# Mutating a helical minibinder against the toxin CcdB

## The starting design

The target was the toxin CcdB from Spirochaetales: MGQFGIYQNKNALTKKAYPYLIDVQSSLLESLGTRLVVPMTEKAHFSDKIIKELNPTITIGGTEYIALVQQMAAIKKENMGKAIGECMNERQALLSAVDFLITGF

The starting design was an 82-residue minibinder: SSRFIALITRQVNIIEKWVLREMKDDVKNADQRKKAEEVIRKIRELRRLLQDPGSSEEEIADAQQELHQATAIFLQALPDSQ

This is the structural model for those sequences.
């Protein structure tokens, strides 16, 4: 339950678009009230607008989601729901996408 | 820091390109257009704050959260891309 944990989104206004959130905050950058997260949306909902370098696929329960790294945001901790797992095989793709967003490479 | 501002600037540019493309391709009614325009309005406010050296970190963070929410509301209103 740390960096690259996948959490349910509890925000009633955003959870239909973003049912899951990936925690990408380094343990060294703790904030008292917020976490830096990458929202996830169903791949079918966004598929013709996918940005290859920014939107790795993550499968949850047989459904394909994409990580919208370009929409990474700090959110209030109370909007983070139950931890449901971790990004195991997708960590490199996520780190590469974050690096691409920061540096342009 | 300057890296943090560069990150937010790149995010805003990417989100704007996506919204403009969706407005061209997939927006079909007044409600969807209103939501797209709200995202653009939040982008403009965030850009203004990033360019103003007097802006506080709190103002920037608040604008980011408003953009995050407006973006989610717009995405929820779009038709399936199927």
């Amino acid at each position: 339950m740390g960096q690259f944990g996948i959490y349910q989104n509890k925000n009633a206004l955003t959870k239909k678009a973003y049912p899951y959130l990936i925690d990408v905050q380094s343990s060294l950058l703790e904030s008292l009230g917020t976490r830096l997260v990458v929202p996830m949306t169903e791949k079918a909902h966004f598929s013709d607008k996918i940005i290859k370098e920014l939107n790795p696929t993550i499968t949850i329960g047989g459904t394909e989601y994409i990580a919208l790294v370009q929409q990474m945001a700090a959110i209030k901790k109370e909007n983070m729901g139950k931890a449901i797992g971790e990004c195991m095989n997708e960590r490199q793709a996520l780190l590469s996408a974050v690096d691409f967003l920061i540096t342009g490479f | 820091s300057s890296r943090f501002i560069a990150l937010i600037t790149r995010q805003v540019n990417i989100i704007e390109k996506w919204v403009l493309r969706e407005m061209k391709d997939d927006v079909k009614n007044a409600d969807q257009r209103k939501k797209a325009e709200e995202v653009i309005r939040k982008i403009r406010e965030l850009r203004r704050l990033l360019q103003d050296p007097g802006s506080s970190e709190e103002e920037i963070a608040d604008a980011q959260q408003e953009l995050h929410q407006a973006t989610a509301i717009f995405l929820q209103a779009l038709p399936d891309s199927q």

Nothing here was measured: both the structures and the effects on binding came from a prediction model.

The binder met the target with helices 1 and 3. Helix 1 ran from a hydrophobic patch at target M72, L101 and I102, past Q70 and Q71, to F46, D48 and K49. Helix 3 lay across target T14, A17, Y18, P39 and A73. Each trial mutated the working design, the best found up to that point, and was compared with it.

## Helix 1 and its hydrophobic contacts

Trial 1 was L7I+R10M. Binder L7 rested against target M72, L101 and I102, while R10 lay along L101 and hydrogen-bonded to its backbone. By the model, the variant was much less likely to bind, and it could not be placed reliably. Isoleucine branches closer to the backbone than leucine, and methionine cannot donate arginine's hydrogen bond, so either could have been responsible.

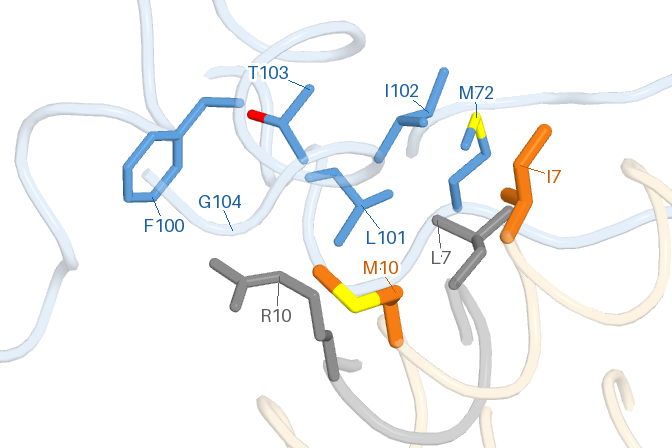
L7I+R10M near target M72, L101 and I102, with old side chains gray, new ones orange and target residues blue. Dashes in these pictures mark polar contacts in a single prediction; the discussion ignores those that don't recur across predictions.

Trial 2, W18I, replaced the binder tryptophan lying against target F46 and K49. This alone made binding much less likely in the model, which found no dependable pose. Isoleucine probably lacked the reach and flat surface to cover both a phenyl ring and a lysine's carbon chain.

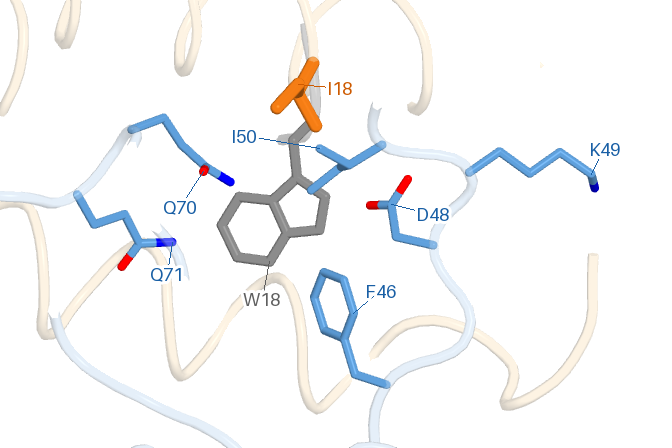
W18I beside target F46, D48 and K49.

## Around target Q70 to A73

Trial 3 combined A6I in helix 1 with Q64N in helix 3. Neither original residue made a lasting contact with the target. The model judged the pair more likely to bind, and it became the working design. I6 reached target I102, and N64 hydrogen-bonded to the backbone of target M72. Binder H68 gained a hydrogen bond to the target Q71 backbone, and binder T71 bonded to target Y18 and Q71, although binder D25 lost its salt bridge with target K49. Added hydrophobic cover and a better-placed amide were both plausible causes.

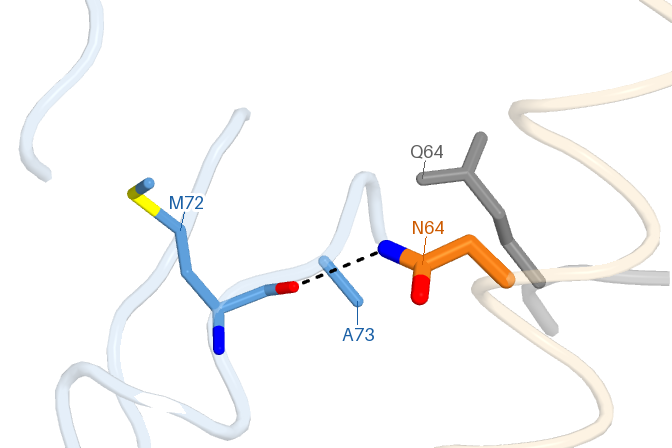
Q64N next to target M72 and A73.

In trial 4, T71V altered the binder threonine that hydrogen-bonded to target Y18 and Q71 and leaned on the latter. Binding became far less likely by the model, with no trustworthy placement. Valine has nearly threonine's shape but a methyl in place of the hydroxyl, which suggested that this polar pocket needed a hydrogen-bonding partner.

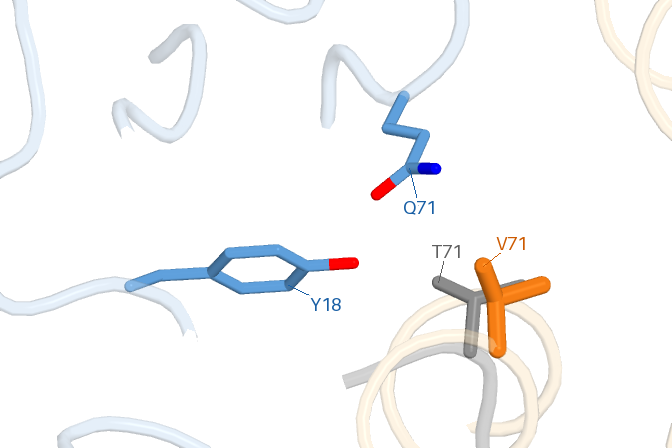
T71V with target Y18 and Q71.

Trial 5 changed the same threonine, still bonded to target Y18 and Q71, by T71S. The serine variant was more likely to bind, by the model, and was carried forward. S71 kept the hydrogen bond to target Q71 but not the one to Y18, and binder Q65 came against target I75. Taken with valine, this implied that the hydroxyl mattered, while the methyl may have been in the way.

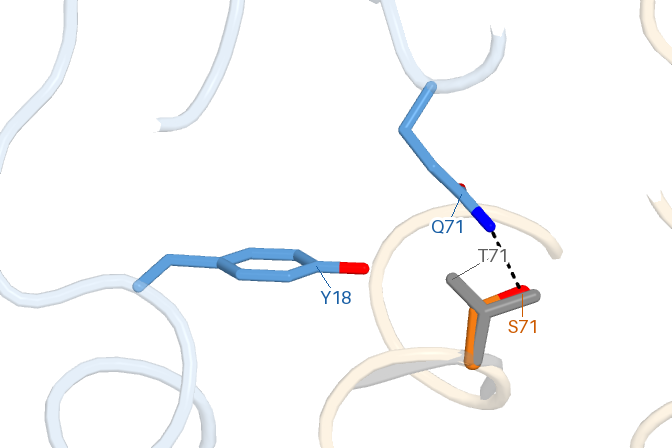
T71S with target Y18 and Q71.

Trial 6 was Q11Y+L67H. Binder Q11 hydrogen-bonded to the backbone of target Q70 and M72 and touched L101, whereas L67 only grazed target Q71. The model found this variant much less likely to bind and could not settle on a pose. Tyrosine probably could not reproduce the amide's backbone bonds, though histidine at 67 might also have disturbed the binder's fold.

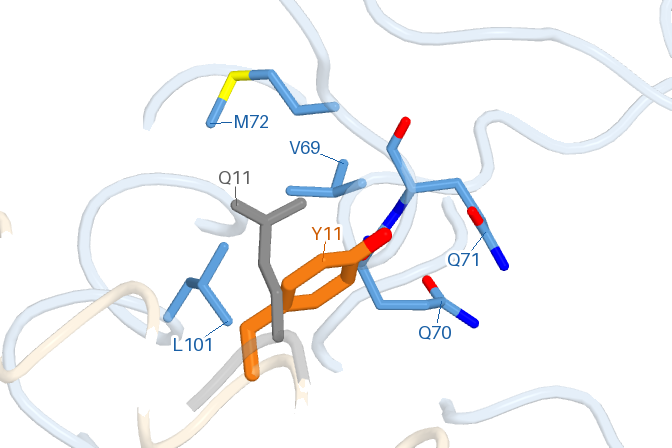
Q11Y overlaid on the working design's pose, near target Q70, Q71, M72 and L101.

Trial 7 paired H68R+S81P. Binder H68 sat against target Y18, P39 and A73 and bonded to the Q71 backbone. Binder S81 hydrogen-bonded to target D48 and the backbone of A44 and H45, and touched F46. The modelled likelihood of binding fell sharply, leaving no reliable complex. A long, charged arginine may have suited the largely nonpolar pocket poorly, but proline also removed serine's hydroxyl and backbone NH.

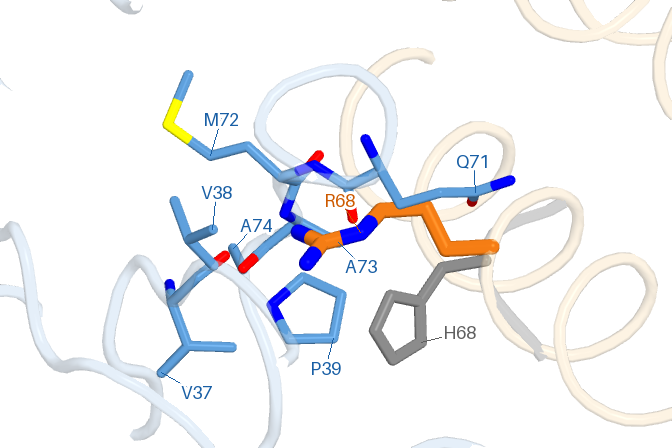
H68R overlaid on the working design's pose, near target P39, Q71 and A73.

## The end of helix 3 and the charged patch at target K49

Trial 8 made L75I+Q76T. Binder L75 contacted target A17, H45 and F46, and Q76 lay on target K16 and A17, hydrogen-bonding to their backbone and that of L13. According to the model, the result was far less likely to bind, and its position was uncertain. Adjacent beta-branched residues may have weakened the helix, or isoleucine may have fitted leucine's site badly.

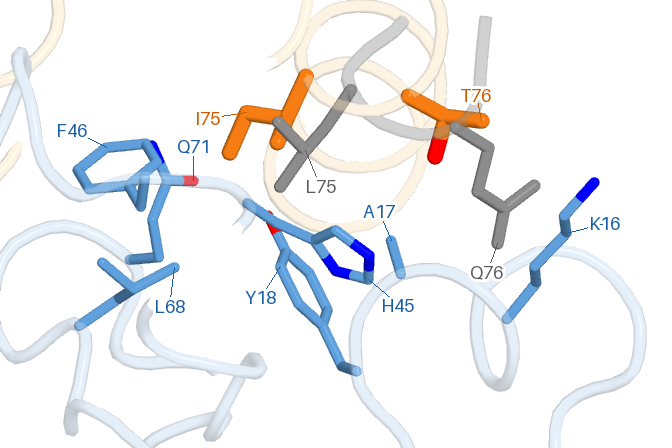
L75I+Q76T beside target K16, A17, H45 and F46.

Trial 9 was R21E+H68F. Binder R21 formed a salt bridge and a backbone hydrogen bond with target D48 but lay against the like-charged K49. Binder H68 occupied the pocket at target Y18, P39 and A73. By the model, the variant was about as likely to bind as before, and it was not kept. F68 gave up the bond to the target Q71 backbone but reached target I75. E21 held no regular contact, and binder E22 and D26 lost their salt bridges to target K49. A gain and a loss may have cancelled, or both may have been small.

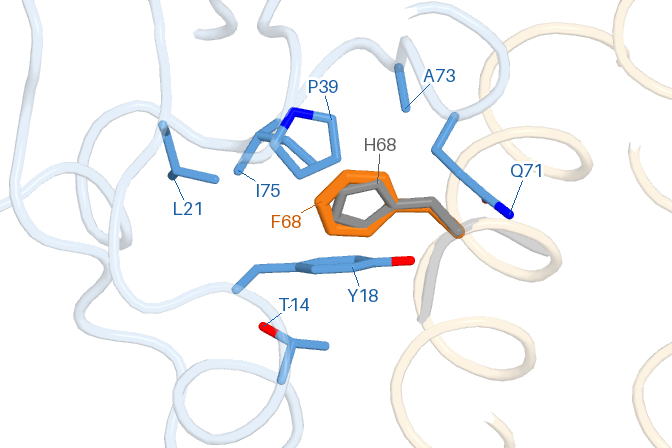
H68F among target Y18, P39, A73 and I75.

Trial 10, E22K, reversed the charge of a binder glutamate that lay against target K49 and formed a salt bridge with it. The model rated the variant much less likely to bind. K22 paired with target D48 instead, and binder W18 left target F46 and K49 to hydrogen-bond with D48. New contacts at binder R10 and N64 did not compensate. The acid had probably helped hold K49 against the tryptophan.

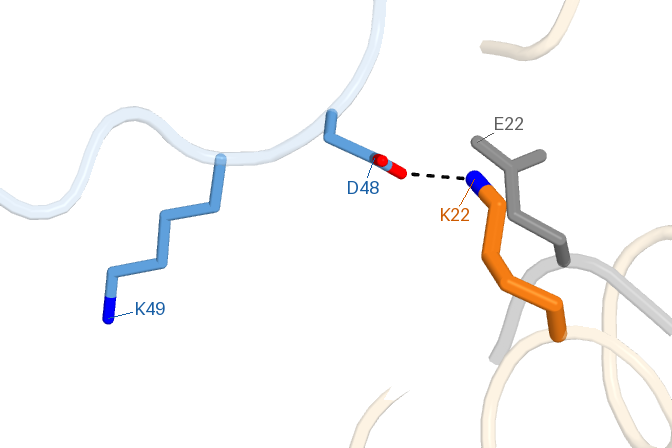
E22K facing target D48 and K49.

Trial 11 introduced Q76M+D80L. Binder Q76 bonded to the backbone of target L13, K16 and A17, and D80 hydrogen-bonded to target H45. This pair was less likely to bind in the model. M76 touched target K16, A17 and H45, and L80 also touched H45, but the hydrogen bonds were gone. Binder L7 lost target I102, and L75 shifted from target A17 to T41. Two hydrophobic side chains may have been a poor match for this polar rim, though their shares could not be separated.

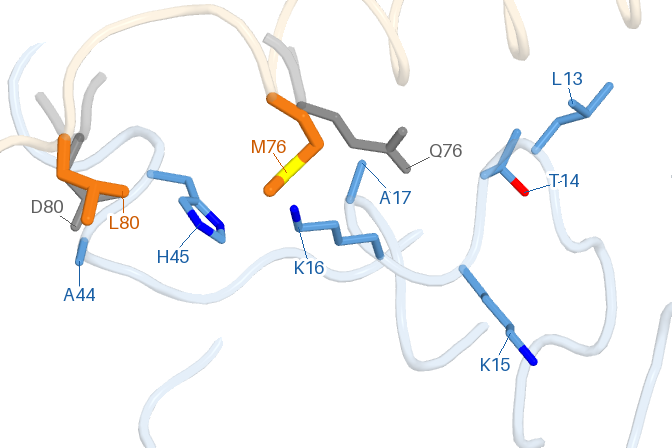
Q76M+D80L near target K16, A17 and H45.

## The outer edges, at target I102 and N11 to K16

Trial 12 was R3Q, near the start of helix 1, where the arginine only brushed target I102. The variant came out far less likely to bind, by the model. Q3 made no persistent contact, and the distant binder R21 lost its hydrogen bond to the target D48 backbone. The contacts did not explain so large an effect.

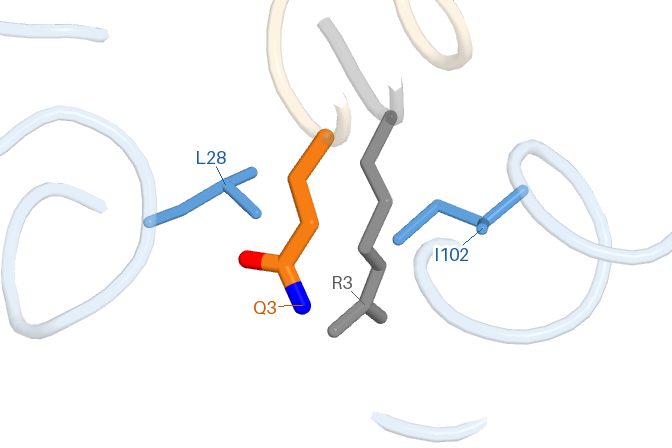
R3Q near target L28 and I102.

Trial 13, Q76D, returned to the binder glutamine bonded to the backbone of target L13, K16 and A17. The modelled chance of binding was essentially unchanged, and the working design stayed. D76 traded those bonds for a salt bridge with target K16, and binder Q65 lost target I75. The glutamine's bonds thus appeared replaceable, which cast doubt on their loss as the explanation for trials 8 and 11.

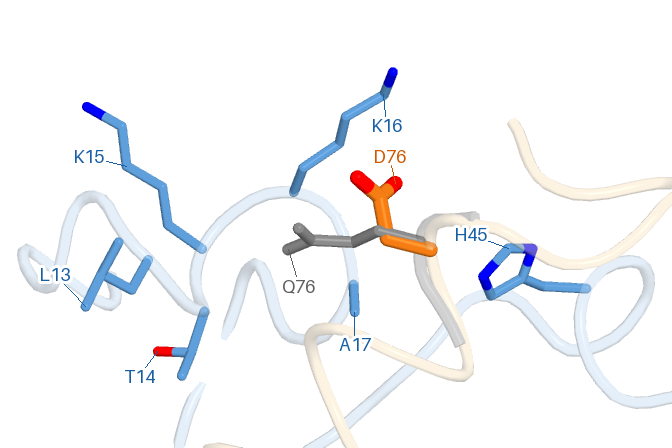
Q76D beside target L13, K16 and A17.

Trial 14 shortened two side chains with I15A+Q69N. Binder I15 rested on target Q71, while Q69 hydrogen-bonded to target N11 and lay against L13 and T14. In the model, binding was much less likely. N69 retained N11 and T14 but lost L13, and A15 merely skimmed target Q70. Binder W18 again came away from target F46 and K49. Removing bulk one turn from the tryptophan may have unseated helix 1, although Q69N could have contributed.

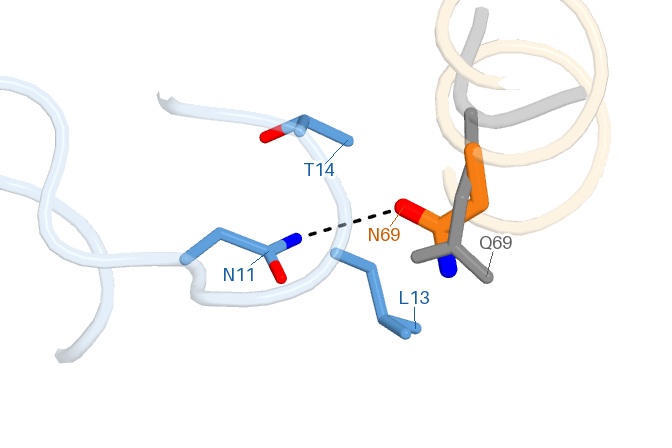
Q69N near target N11, L13 and T14.

## From the target Y18 pocket to H45 and D48

Trial 15 was H68F+P79I. Binder H68 lay against target Y18, P39 and A73 and bonded to the Q71 backbone, while P79 made only glancing contact with target H45. The model considered the variant more likely to bind, and it became the working design. F68 again extended to target I75, which binder Q65 no longer touched, and I79 settled against H45. Phenylalanine may have filled the pocket better, and isoleucine may have added cover or steadied the helix end. Since H68F had brought no net gain alongside R21E, neither mutation could be credited alone.

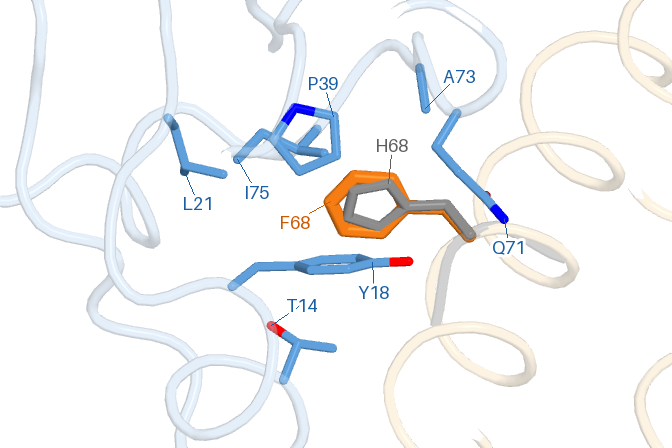
H68F within the pocket of target Y18, P39, A73 and I75.

Trial 16 tested Q11E+I79Y. Binder Q11 bonded to the backbone of target Q70 and M72, and I79 lay on target H45. Binding was far less likely, by the model. Y79 still touched H45, while E11 kept the bond to M72 but lost the one to Q70. Further along helix 1, I14 lost target L54, W18 lost K49, and R21 lost its bond to the D48 backbone. Glutamate cannot donate a hydrogen bond as glutamine does, a plausible cause, though tyrosine's bulk was not ruled out.

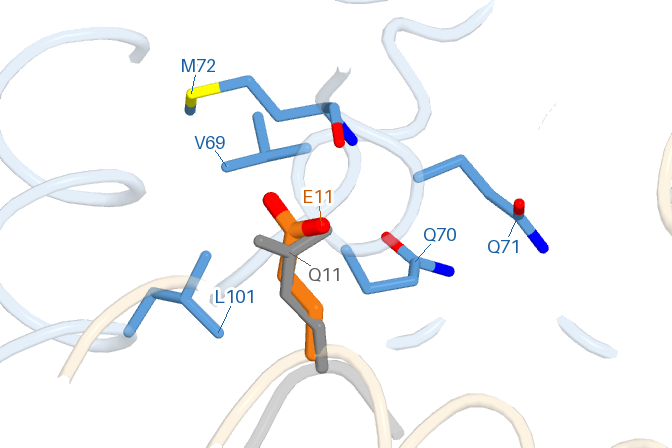
Q11E near target Q70, M72 and L101.

Trial 17 was R21D+Q76A. Binder R21 paired with target D48 and lay against K49, and Q76 touched target K16 and bonded to the A17 backbone. The model saw the variant as about equally likely to bind, so it was not adopted. D21 scarcely reached K49, A76 kept only the K16 contact, and binder D26 lost its salt bridge to target K49. With trials 9 and 13, this suggested that neither original side chain was essential.

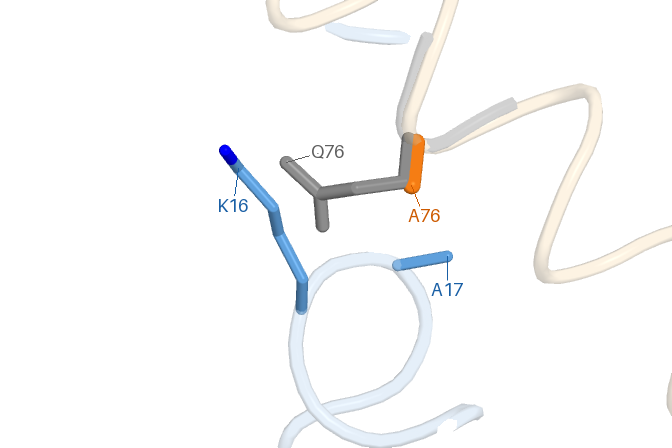
Q76A next to target K16 and A17.

## What the target wants from a binder

The best design overall came from trial 15 and carried A6I+Q64N+H68F+T71S+P79I. By the model it was much more likely to bind than the starting design, and its interface was predicted with confidence.

Its sequence was: SSRFIILITRQVNIIEKWVLREMKDDVKNADQRKKAEEVIRKIRELRRLLQDPGSSEEEIADANQELFQASAIFLQALIDSQ

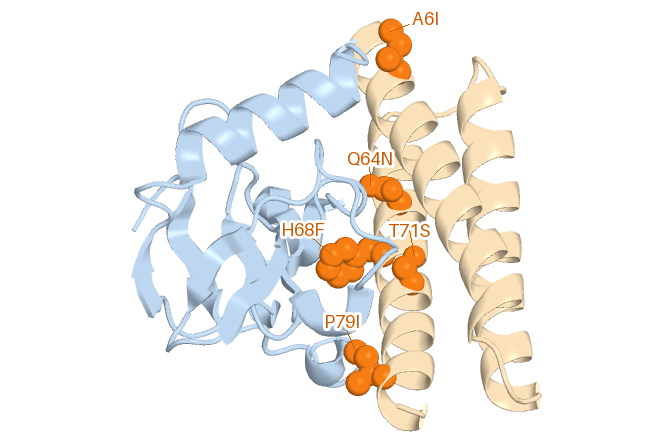
The whole final complex, with the target pale blue, the binder pale orange and side chains that differ from the start as orange spheres.

On helix 1, the predictions favored a large aromatic at 18 against target F46 and K49, with an acid at 22 to pair with K49. They also favored keeping R3, for unclear reasons. Evidence from paired mutations supported leucine at 7 and arginine at 10 by target L101, a glutamine at 11 bonding to the backbone of target Q70 and M72, and hydrophobic bulk at 15 on target Q71.

On helix 3, they favored a small hydroxyl side chain at 71 to bond with target Q71. Less certainly, they favored asparagine at 64 by the target M72 backbone, a ring at 68 in the target Y18 and P39 pocket, leucine at 75 by target F46, and isoleucine at 79 on target H45. Binder positions 21 and 76 appeared more tolerant.

The clearest things to avoid, by the model, were shrinking binder W18, placing a positive charge at 22 and removing the hydroxyl at 71. Both replacements of binder Q11 also fared badly, though each came with a second mutation.